Engineer: The target is an Oceanospirillum protein containing a pyridoxamine 5'-phosphate oxidase N-terminal domain. The site centres on a helix near the start of its chain, and the binder is a nanobody.

Target sequence: MSLSLSEVQIEQQAFRAQCQSLVLSTLNEHQCPETSYAPFVTDDAGNHYIFVSELAAHTRHLLANQKVSWMLIADEQDTRQIFARRRFTCLGRAEVISRDAPEYSPRLEQMQAQFGEIIDLLKSLNDFYLIKLCPTQATYVRGFGQAYRLTGEGLNDIEHLQRS

Starting nanobody: QVQLVETGGGLVQAGGSLRLSCATSGFTISNYATGWYRQAPGKERELVASILTTGFTQYADSVKGRFTISRDNAKNTISLEMNSLKPDDTAVYYCNILRLGRDAEWNWGQGTQVTVSS

The two are predicted to dock like this:
């Protein structure tokens, strides 16, 4: 039985909920893209939050330029056809969450619940930033000919990307 | 072996309430997205409510404020509280566990009939 668009929405949400880390693309000082990696947690609106050190180039890039892209991708072992590897790719912007913001401590508590006591160590360091990755659009791929674009508030608008 | 068994359906008057329950075995349900779907005669199966592994829930617009999904990880059950039932809620209700690995495994129960009379 083929999936409806509403079922694909559930599937992409379930996929993202299973992931713990993302591949990150940021712009350096020369406006060139650089690839990196970060663990993340989500909120109920679909934003992704990373907790990253200023020692990492991606942190300095995001402090200087909020344009960002990121990808959640299945392990190769969990892929039948490597050309159609399950993945969720976002385009959006980064927002630094101030240590004084009301969402700062609850978000770090969420990270601690998911990743453990390492978060206690990291939050004691002065060079760590909580960064919210706010998607403006995303693409979900689940198989050959099965790519979907998500847009709108909370990525609630979904359409099948078809060849013409 | 994976099994899902729905109970709690039946005939109820409009404005009434029902509680559906889905007993599961072969899963640790907290590891998967879970949900309730329904299908009326001649219509496509539609989402009613879901819970993600994160605990976040969502509801079809037609049931918001009237239905509540929950899960009990210790008992391996997924429940749907249905209040203020309307004749339009008449359908076969299916519970679902979505297991993502190499394939997307949409695991369905056999369904339970809910009939709302005027």
């Amino acid at each position: 039985m083929s999936l409806s668009l509403s079922e694909v929405q559930i599937e992409q949400q379930a996929f993202r909920a299973q992931c713990q880390s993302l591949v990150l693309s940021t712009l350096n000082e020369h406006q060139c893209p650089e690839t990196s990696y970060a663990p993340f947690v989500t909120d109920d609106a679909g934003n992704h939050y990373i907790f990253v050190s200023e020692l990492a180039a991606h942190t300095r890039h995001l402090l200087a330029n909020q344009k960002v892209s990121w990808m959640l991708i299945a392990d190769e072992q969990d892929t039948r056809q490597i050309f159609a590897r399950r993945r969720f790719t976002c385009l959006g912007r980064a927002e630094v969450i101030s240590r004084d913001a009301p969402e700062y401590s609850p978000r770090l508590e969420q990270m601690q619940a998911q990743f453990g006591e390492i978060i206690d160590l990291l939050k004691s360091l002065n060079d760590f930033y909580l960064i919210k990755l706010c998607p403006t659009q995303a693409t979900y791929v689940r198989g050959f000919g099965q790519a979907y674009r998500l847009t709108g508030e909370g990525l609630n608008d979904i359409e099948h990307l078809q060849r013409s | 072996q994976v099994q899902l068994v729905e109970t709690g359906g039946g005939l109820v008057q409009a404005g009434g309430s029902l509680r559906l329950s889905c007993a599961t075995s072969g899963f640790t349900i907290s590891n998967y997205a879970t949900g309730w779907y329904r299908q009326a005669p001649g219509k496509e199966r539609e989402l009613v409510a879901s819970i993600l592994t994160t605990g976040f829930t969502q509801y079809a617009d037609s049931v918001k404020g009237r239905f509540t999904i929950s899960r009990d990880n210790a008992k391996n059950t997924i429940s749907l509280e249905m209040n203020s039932l309307k004749p339009d809620d008449t359908a076969v209700y299916y519970c679902n566990i979505l297991r993502l690995g190499r394939d997307a495994e949409w695991n369905w129960g056999q369904g339970t009939q809910v009939t709302v009379s005027s």

How do they meet?

Analyst: Structures and outcomes here all come from computer prediction, not from measurement. Numbering is sequential along each chain, not an antibody scheme.

The target helix presents Glu7, Ile10, Glu11, Gln13, Ala14, Phe15, Ala17 and Gln18 to the nanobody's three CDR loops and part of its framework. CDR2 also reaches target Thr42, Asp43 and Asp44, while CDR3 meets a target loop carrying Asp78 and Arg80.

Engineer: What does the first step, G101V in CDR3, do?

Analyst: Predicted affinity is far lower. Binder Gly101 only grazes target Asp78 and Arg86, and with valine the nanobody cannot be placed reliably. A side chain that branches next to the backbone may disturb the loop's shape, though the contacts do not establish that.

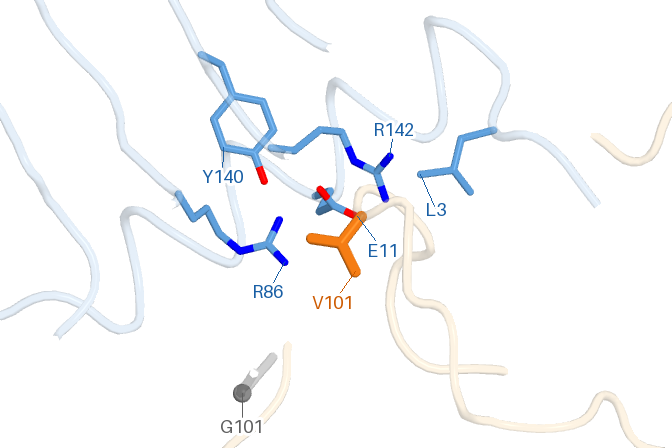
G101V overlaid on the earlier pose near target Glu11, Arg86, Tyr140 and Arg142, with the old residue gray, the new one orange and the target's residues blue. The close-ups each come from a single predicted structure, whose polar contacts are dashed; the description keeps to bonds found in a majority of the models.

Engineer: How about F56M/L100D?

Analyst: It underperforms badly in silico. In the baseline, binder Phe56 rests on target residues 42 to 44, and binder Leu100 covers target Glu11, Ala14, Phe15 and Gln18. The variant has no trustworthy pose. Aspartate plausibly suits neither the nonpolar patch nor the neighbouring glutamate, but the two changes cannot be separated.

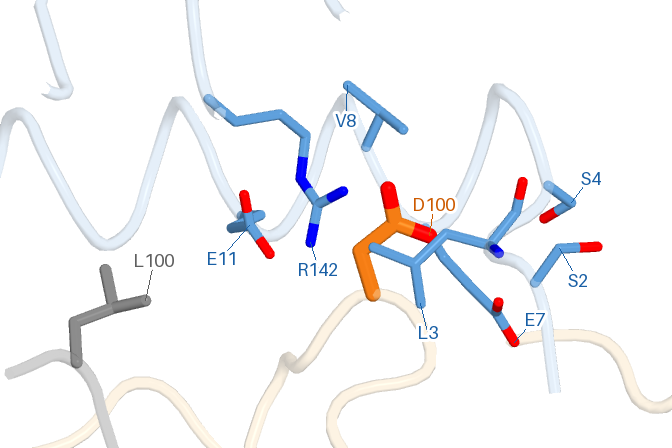
L100D overlaid on the earlier pose, with target Leu3, Glu7, Glu11 and Arg142.

Engineer: And A33K, in CDR1?

Analyst: That is predicted to be very harmful. Binder Ala33 sits against target Ala14, and with lysine no dependable arrangement emerges. Two alanines in contact probably leave little room for a long, charged chain.

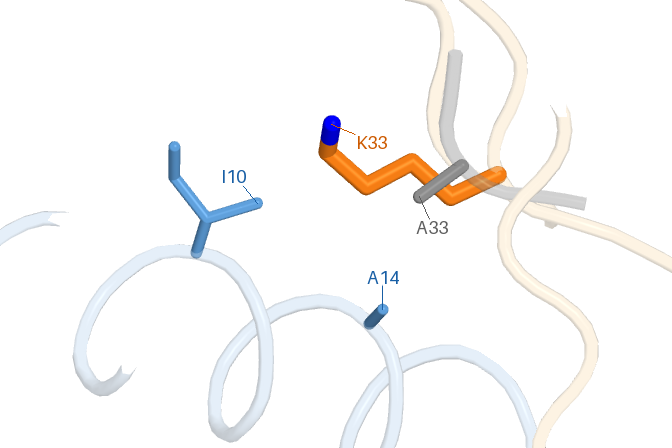
A33K beside target Ile10 and Ala14.

Engineer: What happens with G101A?

Analyst: Predicted affinity is lower. Glycine's faint contacts with target Asp78 and Arg86 disappear, alanine finds no lasting partner, and the nanobody sits differently. The loop may rely on glycine's backbone freedom.

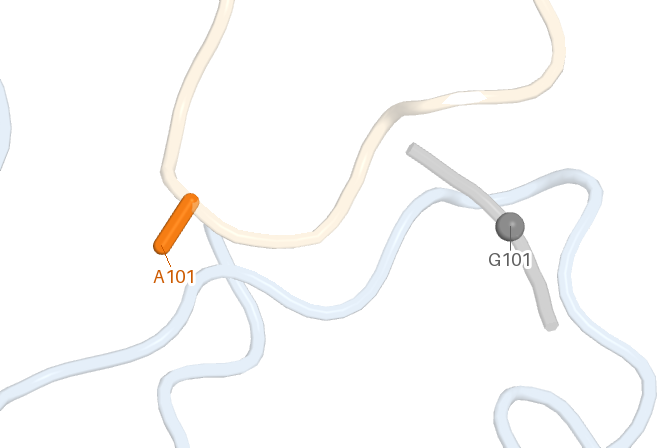
G101A, with the old binder overlaid on the new pose.

Engineer: What about G101R/D103Q?

Analyst: The pair underperforms in silico. Binder Asp103 forms a salt bridge with target Arg80, whereas neutral glutamine merely brushes Arg80 and Arg86. The new binder Arg101 hardly reaches target Asp78. Losing the charge pair is a plausible cost.

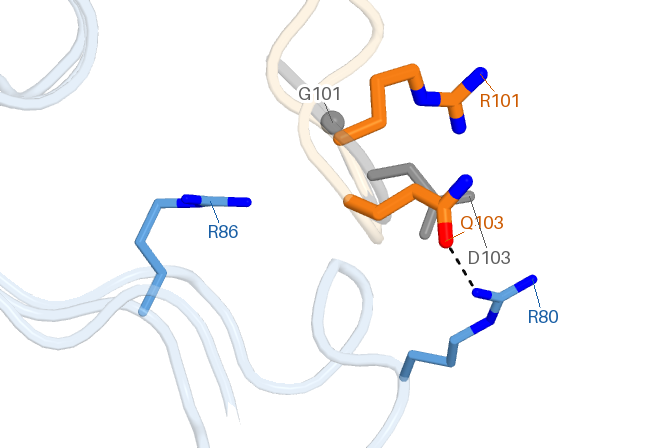
G101R/D103Q with target Arg80 and Arg86.

Engineer: And G101R alone?

Analyst: It is predicted to be harmless, but brings no gain and is not kept. Binder Arg101 now forms a salt bridge with target Asp78, and binder Arg102 settles against target Arg80. These contacts may repay the cost of losing glycine, as alanine and valine apparently cannot. The comparison also points to D103Q as the harmful part of the previous step.

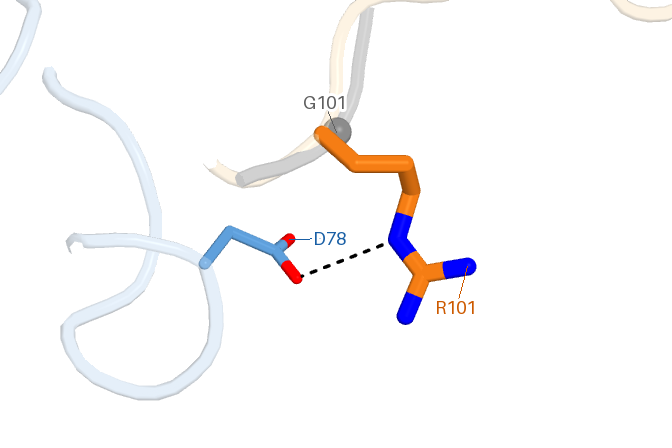
G101R with target Asp78.

Engineer: How does T54S, in CDR2, fare?

Analyst: It lowers predicted affinity. Binder Thr54 leans on target Ala17, while serine, a methyl group smaller, holds no steady contact. Binder Thr53 also loses its hydrogen bond to the Ala17 backbone, so that methyl may help seat the turn.

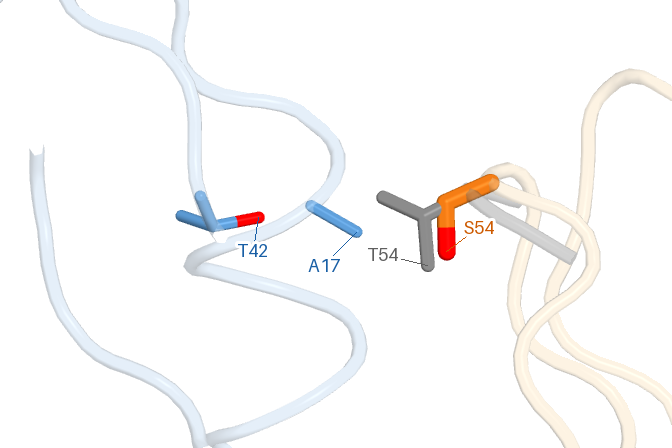
T54S near target Ala17 and Thr42.

Engineer: What does F56H do?

Analyst: Predicted affinity is about the same, so phenylalanine stays. Its ring spans target Thr42, Asp43 and Asp44. Histidine contacts only Asp44 but hydrogen-bonds to it, which may make up for the narrower coverage of this acidic patch.

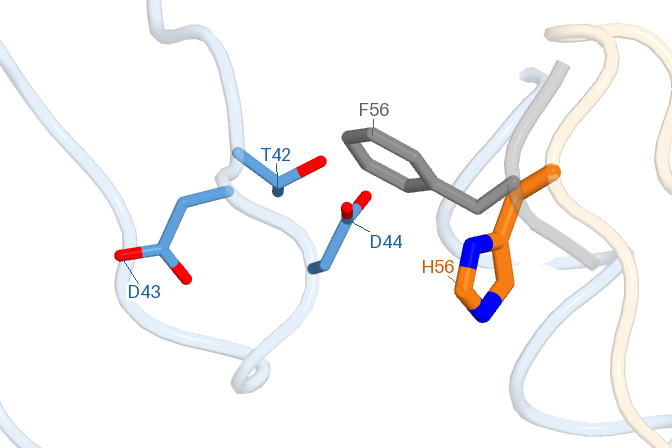
F56H with target Thr42, Asp43 and Asp44.

Engineer: And Q58S?

Analyst: It roughly matches the baseline in silico. Binder Gln58 hydrogen-bonds to target Gln13, which the shorter serine scarcely reaches. The bond from binder Thr53 to target Ala17 goes too, so neither bond looks essential, and the cost of T54S more likely comes from lost packing. The starting design remains the baseline.

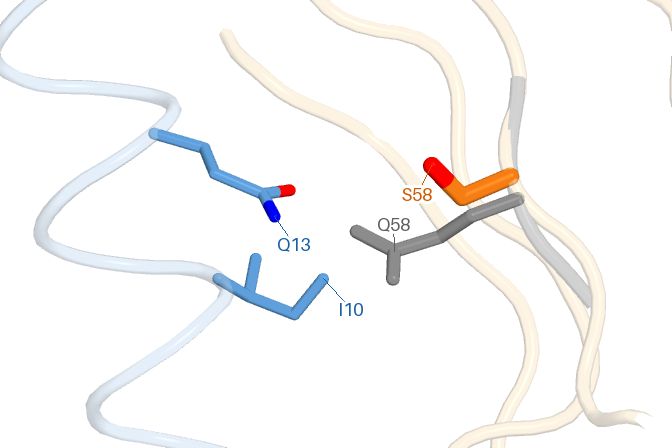
Q58S near target Ile10 and Gln13.

Engineer: What comes of R102A/W106F, in CDR3?

Analyst: Predicted affinity falls sharply. Binder Trp106 lies across target Leu3, Glu7, Ile10 and Glu11 and hydrogen-bonds to Glu11. Binder Arg102 touches target Asp78, though it is close to the like charge of Arg80. The variant yields no reliable pose. Phenylalanine lacks tryptophan's breadth and ring NH, a likely cost, but neither change is isolated.

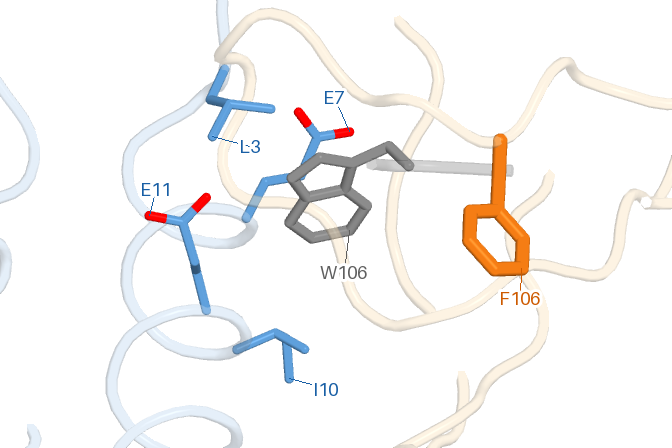
W106F overlaid on the earlier pose, with target Leu3, Glu7, Ile10 and Glu11.

Engineer: How about L100F?

Analyst: It outperforms the baseline in silico and replaces it. Phenylalanine keeps leucine's contacts with target Glu11, Ala14, Phe15 and Gln18 and adds Arg86. The broad ring probably fills this space more fully, and aromatic faces pair well with arginine. Binder Leu52 also gains contact with target Ala14 and Ala17, and binder Leu98 with Ala14.

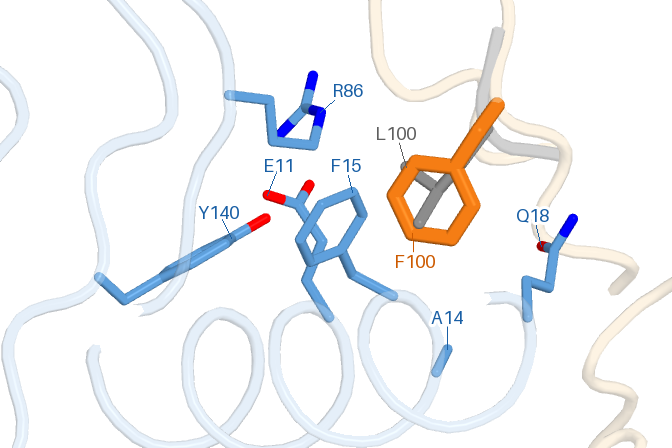
L100F among target Glu11, Ala14, Phe15, Gln18 and Arg86.

Engineer: What does A33S/S50Y do on that baseline?

Analyst: The pair is predicted to be helpful and is carried forward. Binder Ser33 stays against target Ala14, as alanine does. Binder Ser50 has no stable partner, but tyrosine reaches target Ile10, and framework Tyr37 now meets target Glu7. Covering a hydrophobic isoleucine with a ring could explain the gain, although the credit belongs to the pair.

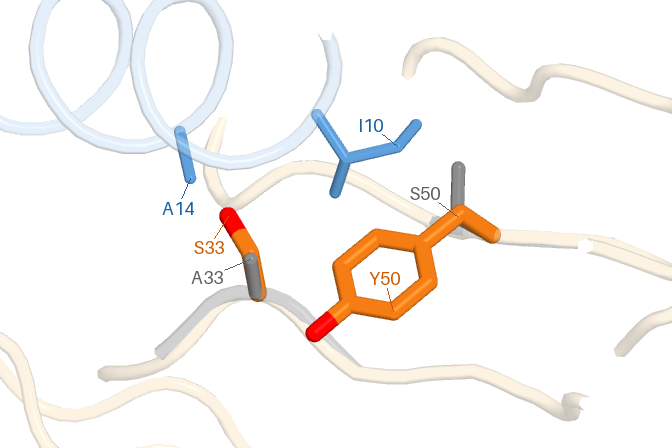
A33S/S50Y with target Ile10 and Ala14.

Engineer: And L52F?

Analyst: Predicted affinity is higher, making this the new baseline. Binder Leu52 touches target Gln13 and Ala14, and phenylalanine holds both while extending to Ile10. The larger, flat side chain seems well suited to spanning neighbouring turns of the helix.

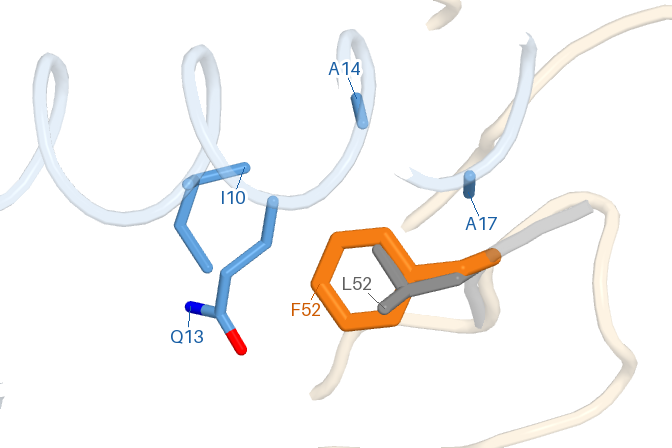
L52F with target Ile10, Gln13, Ala14 and Ala17.

Engineer: What about S33K/Y50N?

Analyst: It underperforms in silico by a wide margin. Lysine still contacts target Ala14, but asparagine only skims Ile10, where tyrosine rests firmly. Binder Phe52 also loses target Ile10, and binder Tyr37 loses target Glu7. Crowding by lysine, which would fit A33K, and loss of the ring may both contribute.

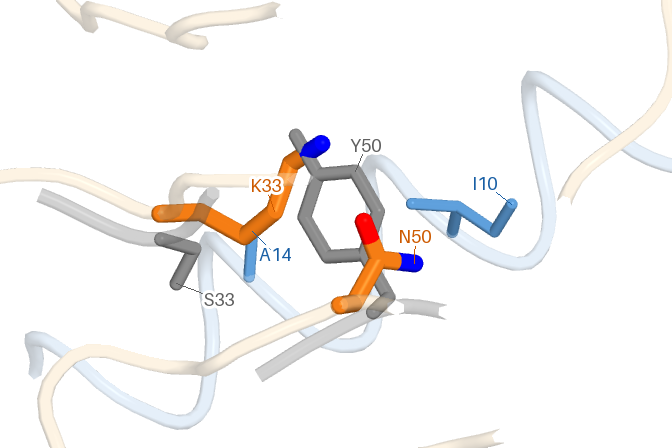
S33K/Y50N near target Ile10 and Ala14.

Engineer: How does F100L/D103L fare?

Analyst: It is predicted to be strongly harmful. Binder Leu100 keeps the helix contacts and adds a backbone hydrogen bond to target Gln18, but gives up Arg86. Binder Leu103 touches target Arg80 without aspartate's salt bridge, and binder Ala104 loses target Glu11. Earlier steps suggest that both the ring and the charge matter, though their shares here are unknown.

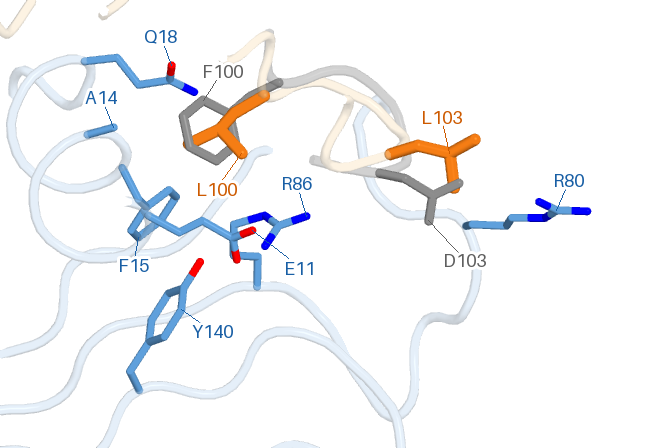
F100L/D103L with target Glu11, Phe15, Gln18, Arg80 and Arg86.

Engineer: And F56R/F100L?

Analyst: Predicted affinity is lower. Binder Arg56 hydrogen-bonds to target Gln13 and retains Asp44, but drops Thr42 and Asp43. Binder Leu100 again trades target Arg86 for a backbone bond to Gln18. Binder Ser33 and Ala104 lose target Ala14 and Glu11, respectively. Undoing L100F could explain the decline, so arginine's own effect is unclear.

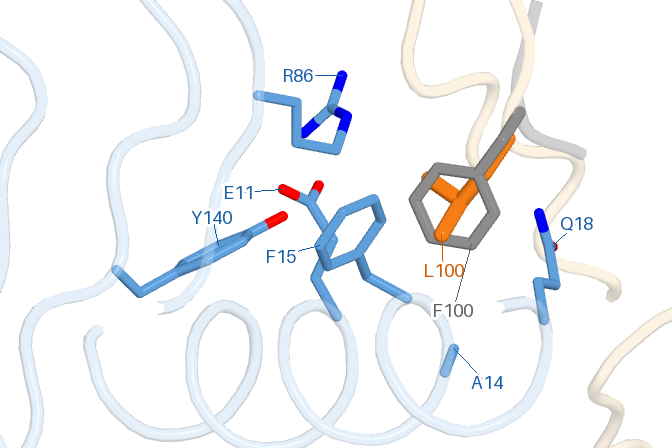
F100L among target Glu11, Ala14, Phe15, Gln18 and Arg86.

Engineer: What happens with F52I?

Analyst: It underperforms heavily in silico. Isoleucine keeps target Gln13 and Ala14 but loses Ile10, which binder Gln58 now touches. Binder Ser33 comes away from target Ala14, and binder Thr53 loses its bond to the backbone of target Ala17. Since leucine also trails phenylalanine, reach and shape appear to matter beyond hydrophobicity alone.

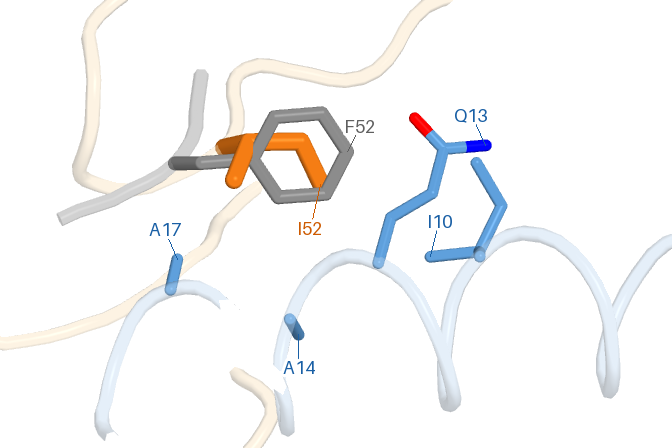
F52I with target Ile10, Gln13, Ala14 and Ala17.

Engineer: Which design comes out best overall?

Analyst: The one carrying A33S/S50Y/L52F/L100F, whose predicted affinity is far higher than the starting nanobody's and whose interface is modelled with confidence.

Its sequence: QVQLVETGGGLVQAGGSLRLSCATSGFTISNYSTGWYRQAPGKERELVAYIFTTGFTQYADSVKGRFTISRDNAKNTISLEMNSLKPDDTAVYYCNILRFGRDAEWNWGQGTQVTVSS

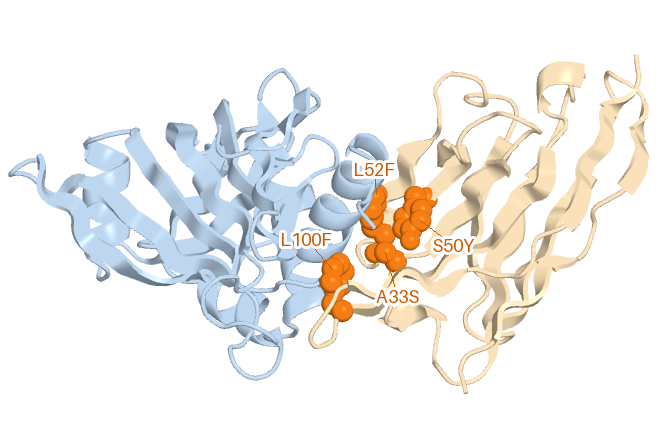
The whole final complex, with the target pale blue, the binder pale orange and the side chains of A33S/S50Y/L52F/L100F as orange spheres.

Engineer: So what does this target want from a binder?

Analyst: The predictions favor aromatic coverage of its helix. On the binder, that means Phe52 across target Ile10, Gln13 and Ala14, and Phe100 between the helix and target Arg86. Binder Tyr50 on Ile10 and Trp106 around Glu7 and Glu11 fit the pattern, though both are changed only in pairs.

Around those rings, they favor a small residue at binder position 33, threonine at 54 against target Ala17, and aspartate at 103 to pair with target Arg80. There is some latitude elsewhere on the binder: 56 accepts histidine, 58 accepts serine, and 101 accepts arginine in place of glycine.

They disfavor lysine at 33, aliphatic replacements for the rings at 52 and 100, serine at 54, alanine or valine at 101, and a neutral residue at 103. Aspartate at 100 and a smaller ring at 106 are suspect too, on the evidence of paired changes alone.